# Designing a minibinder against heme oxygenase

The target is a heme oxygenase from Alphaproteobacteria, a member of an enzyme family that breaks down heme.

Target sequence: MTSAAAGREVAFRRCLYLGTRSEHDATEATFAPFTDDPVSRLTWFLGAQRSGLAAIFASRARDSCVLSGAVVTDLIRRLDLDLLSSGKTAAEVAPAGPLEPLAVDYLVLGSRLGTEVLRLRLFSGYPSDKIPAYFRAPALPQLWSAHCTALDAIPPGSARADQILEDVKTGFALFGQAATAQKT

The starting binder has 70 residues: MLELFSSASFPLFFFHVADLFQELLDEKAKKGGGDISPESQMKIFKKFVKAVPEYMKNGGDDDFFKKFLK

Predicted complex (target, then binder):
Amino acid sequence: MTSAAAGREVAFRRCLYLGTRSEHDATEATFAPFTDDPVSRLTWFLGAQRSGLAAIFASRARDSCVLSGAVVTDLIRRLDLDLLSSGKTAAEVAPAGPLEPLAVDYLVLGSRLGTEVLRLRLFSGYPSDKIPAYFRAPALPQLWSAHCTALDAIPPGSARADQILEDVKTGFALFGQAATAQKT
Amino acid sequence: MLELFSSASFPLFFFHVADLFQELLDEKAKKGGGDISPESQMKIFKKFVKAVPEYMKNGGDDDFFKKFLK
């Protein structure tokens, strides 16, 4: 009775993007000081990114395996090197309740492609040792595409879909908290 | 000063960039009749990230996707 055409109307991945857009945009606005003045706000941005990533990773569901785990570990290592060289420390942000693995992956992997665009804008022509280690991390578009395939398998409107959507909103809020807590 | 990426128009968390890239891959797979290999995805990505600043400067979707749907 149910046709494939009826089930293809709106993929969960699209629902997730649209349904969390307000939270994404609000969080992006908290980072506007960096986009307005990258030179003076770079170390603030790096500290906030470190705090937000740490909080999101610490919030992952217990004993869960996340696609982005090695990526987060590598990014935090790079941010620690950058902050040590600048003398700045990252603020503490308390973890939230357990987050679905696919929400963690969305939050971590979803920003990497645009971060590569930002690197090219800000550091084109720089010698490698003058580019923050964070921005030298690989973008890994193949992991983002694999994540999108996993999202496409989630039935829209399912309990799991609703939980992933809510958990992505929580993760954006953790990044916003990181931006607010980070000393300039 | 670099006016192309004023704060009002530059998406910092870049989910718009990731969504646009996946939309591109989906359209390309649809026209090609199948999934795109990881090697091809990386090749497309490298071309895509260089094109995004000009795309944003020109206000969107003029011929942007045509460059990648061949």

The site is mostly helical. It includes nonpolar target residues such as Leu107, Leu113, Trp144 and Phe172, side-chain-free Gly110 and Gly114, and polar Arg13, Arg14 and Ser145. All structures and binding effects here are predicted by computation, not measured.

Each round is compared with the parent sequence, the best design so far. Substitutions always refer to the binder.

## Round 1: F10G, L12N, F14P, F15R

In the binder's opening loop, Phe10 touches target Arg121, and Leu12 touches target Glu28, Phe31 and their neighbors. In helix 1, Phe14 meets target Gly114, Thr115 and Leu118, while Phe15 fills a pocket of target His24, Tyr106, Leu107, Gly110, Ser111 and Phe172. What does replacing them do?

Result: The modelled interaction gets weaker, and the parent stays. The pose shifts, binder positions 10, 12 and 14 lose steady contact, and Arg15 keeps only target His24. Lost nonpolar packing is the likely cost.

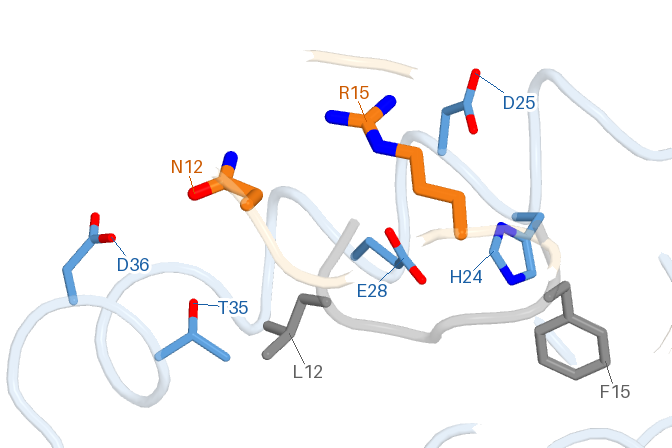
F15R and L12N near target His24, Glu28 and Thr35, with the old binder laid onto the new pose, old side chains gray, new ones orange and target residues blue. Throughout, dashed lines are the polar contacts of just the one model drawn; the text goes by what most predictions agree on, which may be fewer bonds.

## Round 2: F5E, F45Y

The binder's loop residue Phe5 rests on target Arg121, and Phe45 in helix 2 covers target Leu113, Glu116, Ala139 and Pro141. Does added polarity matter?

Result: Predicted binding is about the same, so neither substitution is kept. Tyr45 retains its partners, probably because the ring remains, while Glu5 only grazes target Arg121. Binder helix 1 gains a salt bridge but sheds some packing.

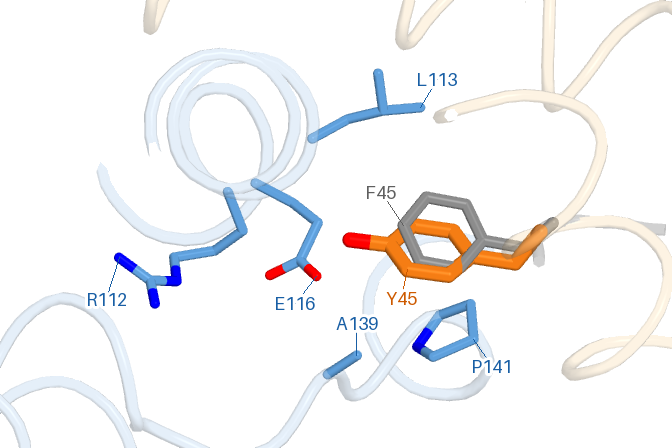
F45Y beside target Leu113, Glu116, Ala139 and Pro141.

## Round 3: F14S, Q41N

Binder Phe14 lies against target Gly114, Thr115 and Leu118. Gln41, in binder helix 2, skims target Pro141, Gln142 and Ser145. How do smaller side chains fare?

Result: The pair is computed to be favorable and enters the parent sequence. Ser14 makes only glancing contact, but Asn41 settles against target Pro141 and Gln142 and hydrogen-bonds to Ser145. The shorter amide may fit better, though its effect is not isolated.

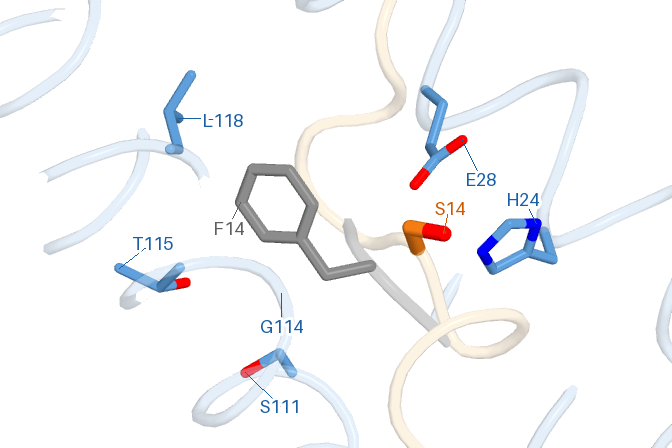
F14S near target Ser111, Gly114, Thr115 and Leu118.

## Round 4: F15R, D19Y, N41Q, V52L

Binder Phe15 occupies its pocket, and Asp19 in helix 1 forms a salt bridge with target Arg14. In binder helix 2, Asn41 bonds to target Ser145 and Val52 touches target Val117. What follows from these substitutions?

Result: The variant underperforms in silico and is dropped. Tyr19 and Leu52 keep their predecessors' partners, but Gln41 retains only target Gln142. Arg15 hydrogen-bonds to the backbone of target Tyr106 and Leu107, which may not repay the cost of burying a charge.

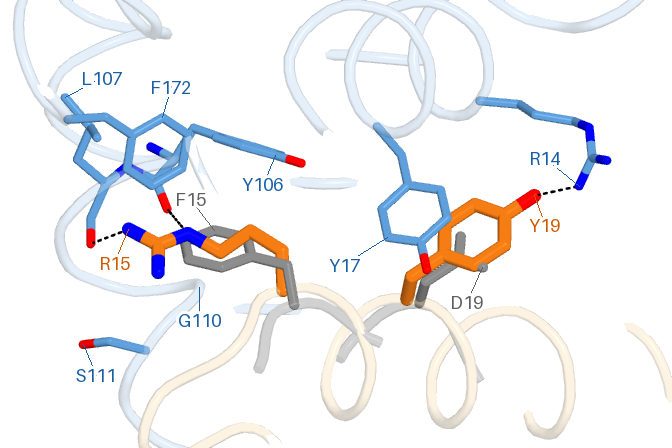
F15R and D19Y with target Arg14, Tyr17, Tyr106, Leu107 and Phe172.

## Round 5: F13S, L25I

The binder's loop residue Phe13 contacts target Thr27, Phe31 and Phe175, and its backbone bonds to target His24 and Glu28. Leu25 in binder helix 1 brushes target Ser145. What happens when both change?

Result: The design is predicted to bind more tightly and becomes the parent. Ser13 hydrogen-bonds to target His24, Ile25 remains peripheral, and binder Asn41 gains a bond to the backbone of target Gln142. The binder may seat better without the ring, but the contacts do not fully explain the gain.

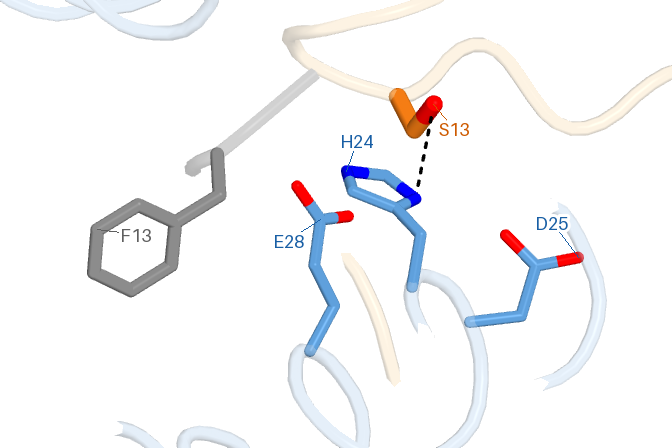
F13S near target His24, Asp25 and Glu28, with the old binder laid onto the new pose.

## Round 6: L2Q, F5V, A18D, F45N

Binder Leu2 has no steady partner, Phe5 touches target Arg121, and Phe45 covers the patch around target Leu113. Ala18 in binder helix 1 sits against target Gly110 and Trp144. How does this set fare?

Result: The modelled interaction gets much weaker, and the set is discarded. No reliable pose emerges, so new contacts cannot be read. A charge in Ala18's tight space and the loss of Phe45's ring are both plausible causes.

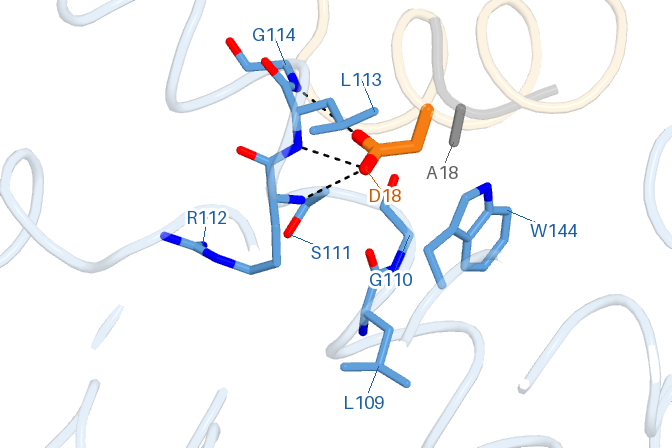
A18D with target Gly110, Leu113, Gly114 and Trp144.

## Round 7: F15K, Q22S

Binder Phe15 sits in the pocket by target Tyr106 and Phe172. Gln22, in binder helix 1, hydrogen-bonds to target Ser145 and touches Cys148. What do lysine and serine bring?

Result: The pair is computed to be unfavorable and is not kept. Lys15 bonds to target Thr20 and the Tyr17 backbone but leaves Leu107, Gly110 and Ser111. Ser22 switches to target Arg13. As with arginine, positive charge may suit this largely nonpolar pocket poorly.

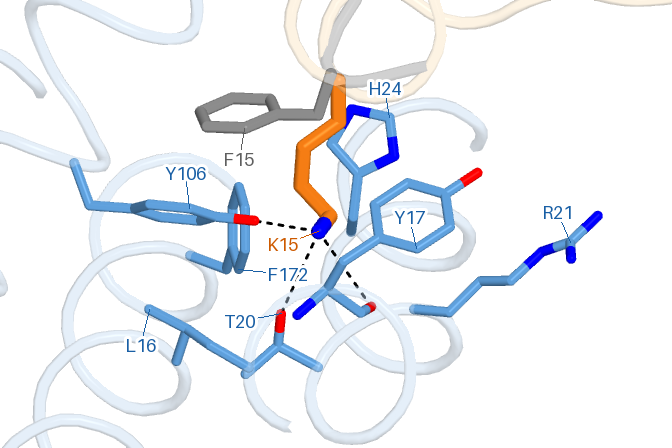
F15K among target Tyr17, Thr20, His24, Tyr106 and Phe172.

## Round 8: D19Y, Q22A

Binder Asp19 pairs with target Arg14 and touches Tyr17, while binder Gln22 bonds to target Ser145. What is the effect of changing these polar residues?

Result: Little changes in silico, and the parent stands. The pose shifts, with Tyr19 lying against target Arg14 and Tyr17 and hydrogen-bonding to the arginine. Ala22 touches target Arg13 and Cys148, and binder Glu23 gains a salt bridge to that Arg13. These contacts may offset the lost ones.

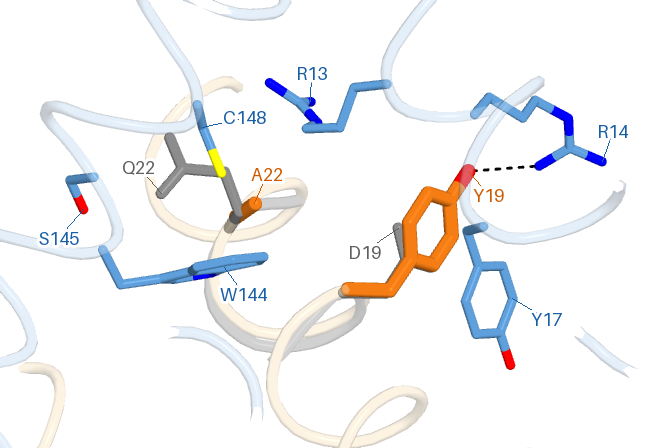
D19Y and Q22A with target Arg13, Arg14, Tyr17, Ser145 and Cys148.

## Round 9: F15Y, V49A

Binder Phe15 lies against target Leu107 in the pocket, and Val49 in helix 2 meets target Glu116, Val117 and Leu120. What comes of adding a hydroxyl to one and trimming the other?

Result: The pair is computed to be roughly neutral and is set aside. In a shifted pose, Tyr15 keeps the pocket contacts and bonds to the backbone of target Leu107, while Ala49 scarcely reaches the target. Both effects may be small, or they may cancel.

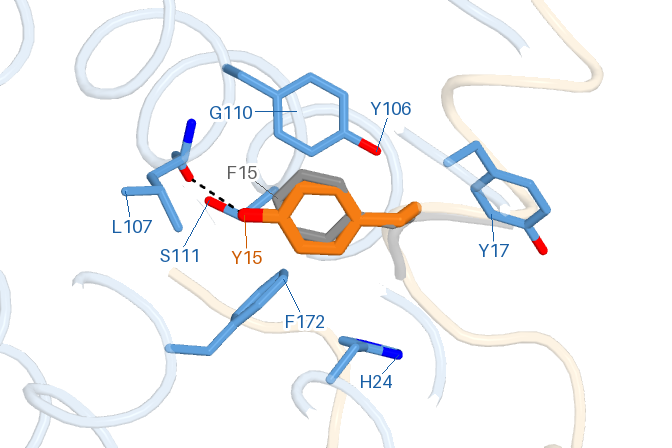
F15Y among target His24, Tyr106, Leu107 and Phe172.

## Round 10: F15Y, D19Y

Binder Phe15 fills the pocket, and Asp19 pairs with target Arg14. How do tyrosines at both positions compare?

Result: The modelled interaction holds level, leaving the parent unchanged. Tyr15 bonds to the target Leu107 backbone and Tyr19 to target Arg14, while binder Gln22 and Glu23 engage target Arg13. The added contacts perhaps only balance Asp19's lost salt bridge.

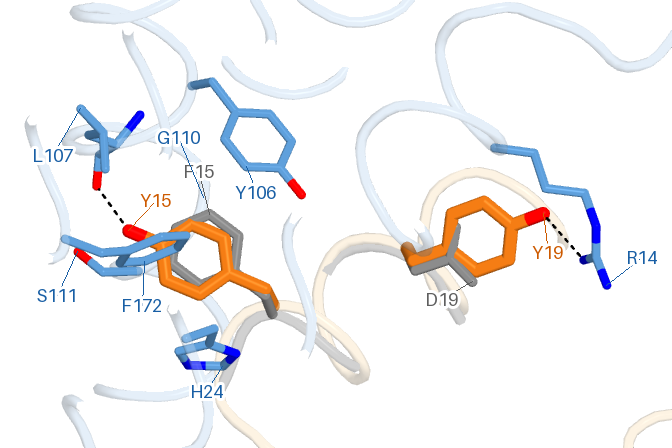
F15Y and D19Y with target Arg14, His24, Tyr106 and Leu107.

## Round 11: F15Y, H16D

Next to the binder's pocket residue Phe15, His16 hydrogen-bonds to target Tyr17. Does a tyrosine and aspartate pairing change anything?

Result: Predicted binding stays about even, and neither is adopted. Tyr15 again bonds to target Leu107. Asp16 keeps the bond to target Tyr17 and adds a salt bridge with Arg21, which may be worth little if water competes for it.

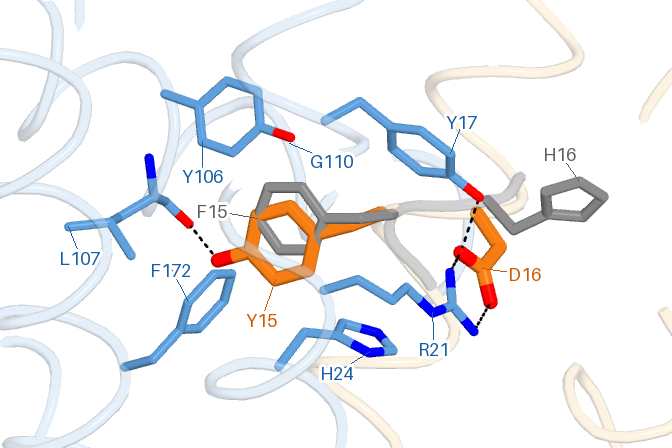
F15Y and H16D with target Tyr17, Arg21, Tyr106 and Leu107.

## Round 12: F15V, E23S

Binder Phe15 spans the pocket from target His24 to Leu107, and Glu23 in helix 1 grazes target Arg14. What happens when both shrink?

Result: The variant performs much like the parent in silico and does not replace it. Ser23 has no steady partner. Val15 loses target Leu107, Gly110 and Ser111 but touches Tyr17, His24, Tyr106 and Phe172. The pocket apparently accepts a smaller nonpolar group.

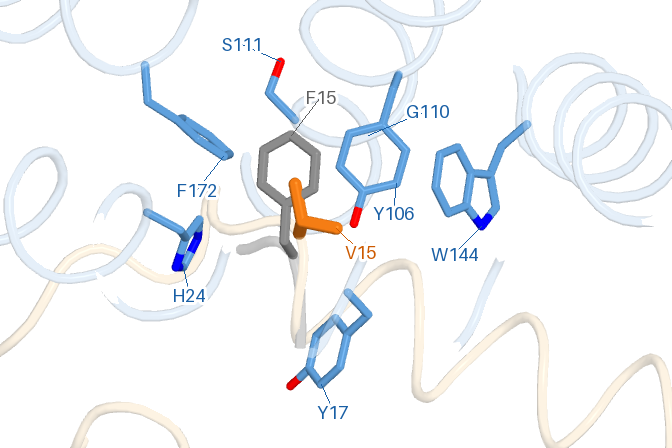
F15V among target Tyr17, His24, Tyr106 and Phe172.

## Round 13: L2K, F15Y, D19Y, F68L

Binder Leu2, in the opening loop, and Phe68, in helix 3, have no steady target contact. Phe15 holds the pocket, and Asp19 pairs with target Arg14. How does this combination do?

Result: It outperforms the parent in silico, and all four substitutions carry forward. The tyrosines and their neighbors repeat the contacts of round 10, which was neutral. The difference therefore points to Lys2, Leu68 or both, at least alongside the tyrosines. Neither holds the target, so contacts do not explain the gain.

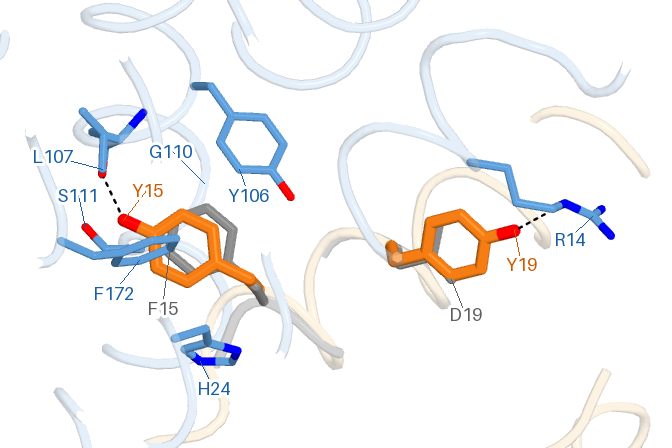
F15Y and D19Y with target Arg14, Tyr106, Leu107 and Phe172.

## Round 14: Y15F, Y19W, F21I, N41D

Binder Tyr15 bonds to target Leu107, and Tyr19 to target Arg14. Phe21 in binder helix 1 touches target Leu113 and Pro141, while Asn41 engages target Pro141, Gln142 and Ser145. What do chemically related replacements do?

Result: The design is predicted to bind far more weakly and is dropped. Phe15 and Trp19 still pack but lack the tyrosines' hydrogen bonds. Ile21 loses target Pro141, and Asp41 keeps only its bond to target Ser145. Loosened contact around that proline may contribute.

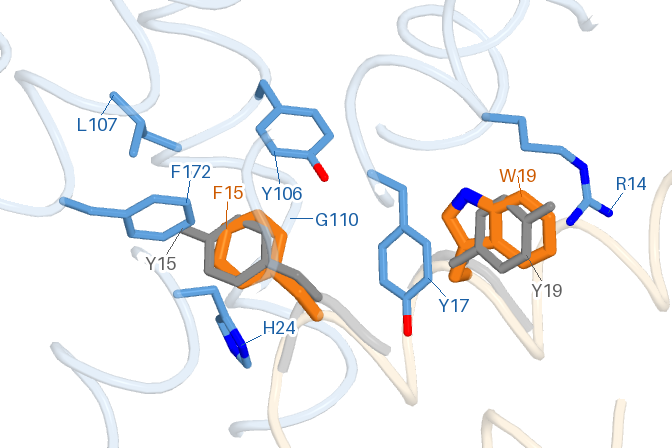
Y15F and Y19W with target Arg14, Tyr17, Tyr106 and Leu107.

## Round 15: V17S, E23Q, N41M, V49M

Val17 in binder helix 1 touches target Leu113 and Gly114, and Glu23 pairs with target Arg13. Binder Asn41 bonds to target Gln142 and Ser145, and Val49 meets target Glu116, Val117 and Leu120. How do these replacements fare?

Result: The set is computed to be unfavorable, so the parent remains. Ser17 hardly reaches the target, Gln23 loses the salt bridge, Met41 packs without hydrogen bonds, and Met49 loses target Leu120. These losses probably add up.

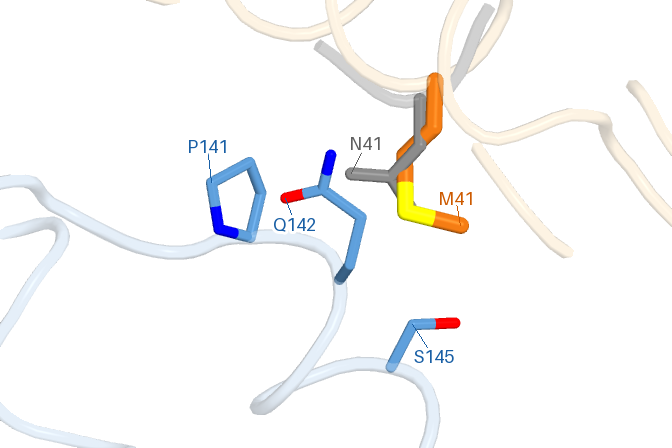
N41M beside target Pro141, Gln142 and Ser145.

## Round 16: Q22R, V49L

Binder Gln22 touches target Arg13 and Cys148 and bonds to Ser145. Binder Val49 rests by target Val117. What do longer side chains do?

Result: The variant underperforms by a wide margin in silico and is not kept. Arg22 gains a salt bridge with target Asp152 and bonds to Thr149 and the Ser145 backbone, but it lies close to positively charged Arg13. Leu49 keeps the same partners. Repulsion at binder position 22, crowding at 49, or both could be responsible.

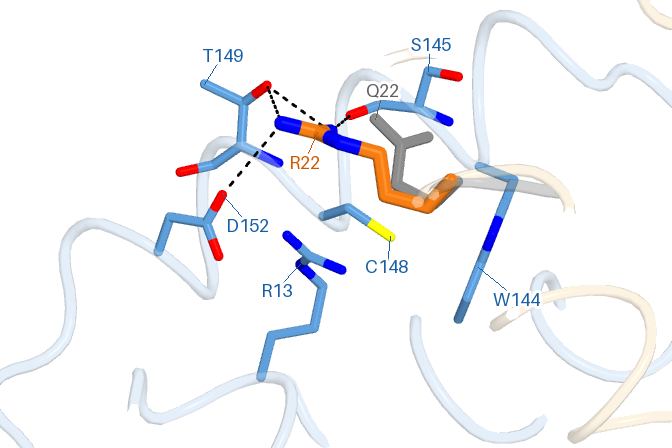
Q22R among target Arg13, Ser145, Cys148, Thr149 and Asp152.

## Round 17: S14F, H16D

Binder Ser14 touches target Ser111, and His16 rests on target Tyr17. What do a restored ring and an added acid bring?

Result: The modelled interaction is essentially unchanged, and the parent stays. Phe14 regains target Gly114, Thr115 and Leu118, while Asp16 bonds to target Tyr17 and pairs with Arg21. With round 11, this suggests that both positions are permissive.

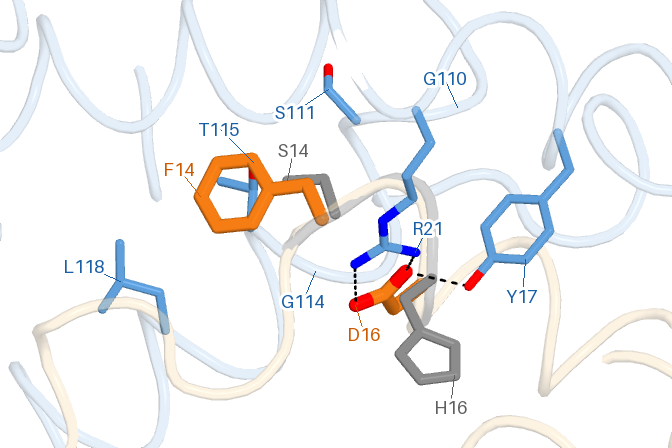
S14F and H16D with target Tyr17, Arg21, Gly114, Thr115 and Leu118.

## The final design

The best design comes from round 13 and carries L2K, F13S, F14S, F15Y, D19Y, L25I, Q41N and F68L. It far outperforms the start in silico, with a confidently predicted interface.

Final sequence: MKELFSSASFPLSSYHVAYLFQELIDEKAKKGGGDISPESNMKIFKKFVKAVPEYMKNGGDDDFFKKLLK

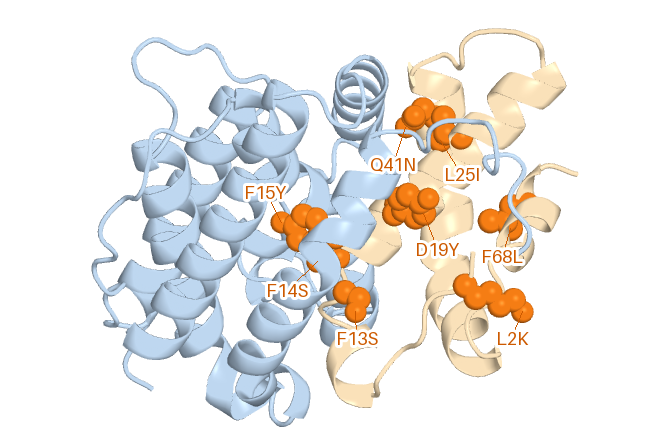
The whole final complex, with the target pale blue, the binder pale orange and side chains that differ from the start as orange spheres.

## What this target wants from a binder

Binder helices 1 and 2 carry most of the modelled interface. The predictions favor an uncharged residue at binder position 15, in the pocket by target Tyr106, Leu107 and Phe172: tyrosine, phenylalanine and valine all appear tolerated. They also favor keeping small, nonpolar Val17 and Ala18 against the target's Gly110 to Gly114 stretch, and aromatic rings at binder positions 21 and 45 over target Leu113 and Pro141.

Among polar contacts, the predictions favor binder Asn41 by target Gln142 and Ser145, since every replacement appears in a design predicted to be weaker. Near target Arg13 and Arg14, neutral or acidic side chains fit, such as binder Tyr19, Gln22 and Glu23. Large rings at binder positions 13 and 14 seem unnecessary.

The predictions argue against positive charge at binder positions 15 and 22, aspartate at 18, and side chains larger than valine at 49. Each was tried only alongside other substitutions, so these cautions remain inferences.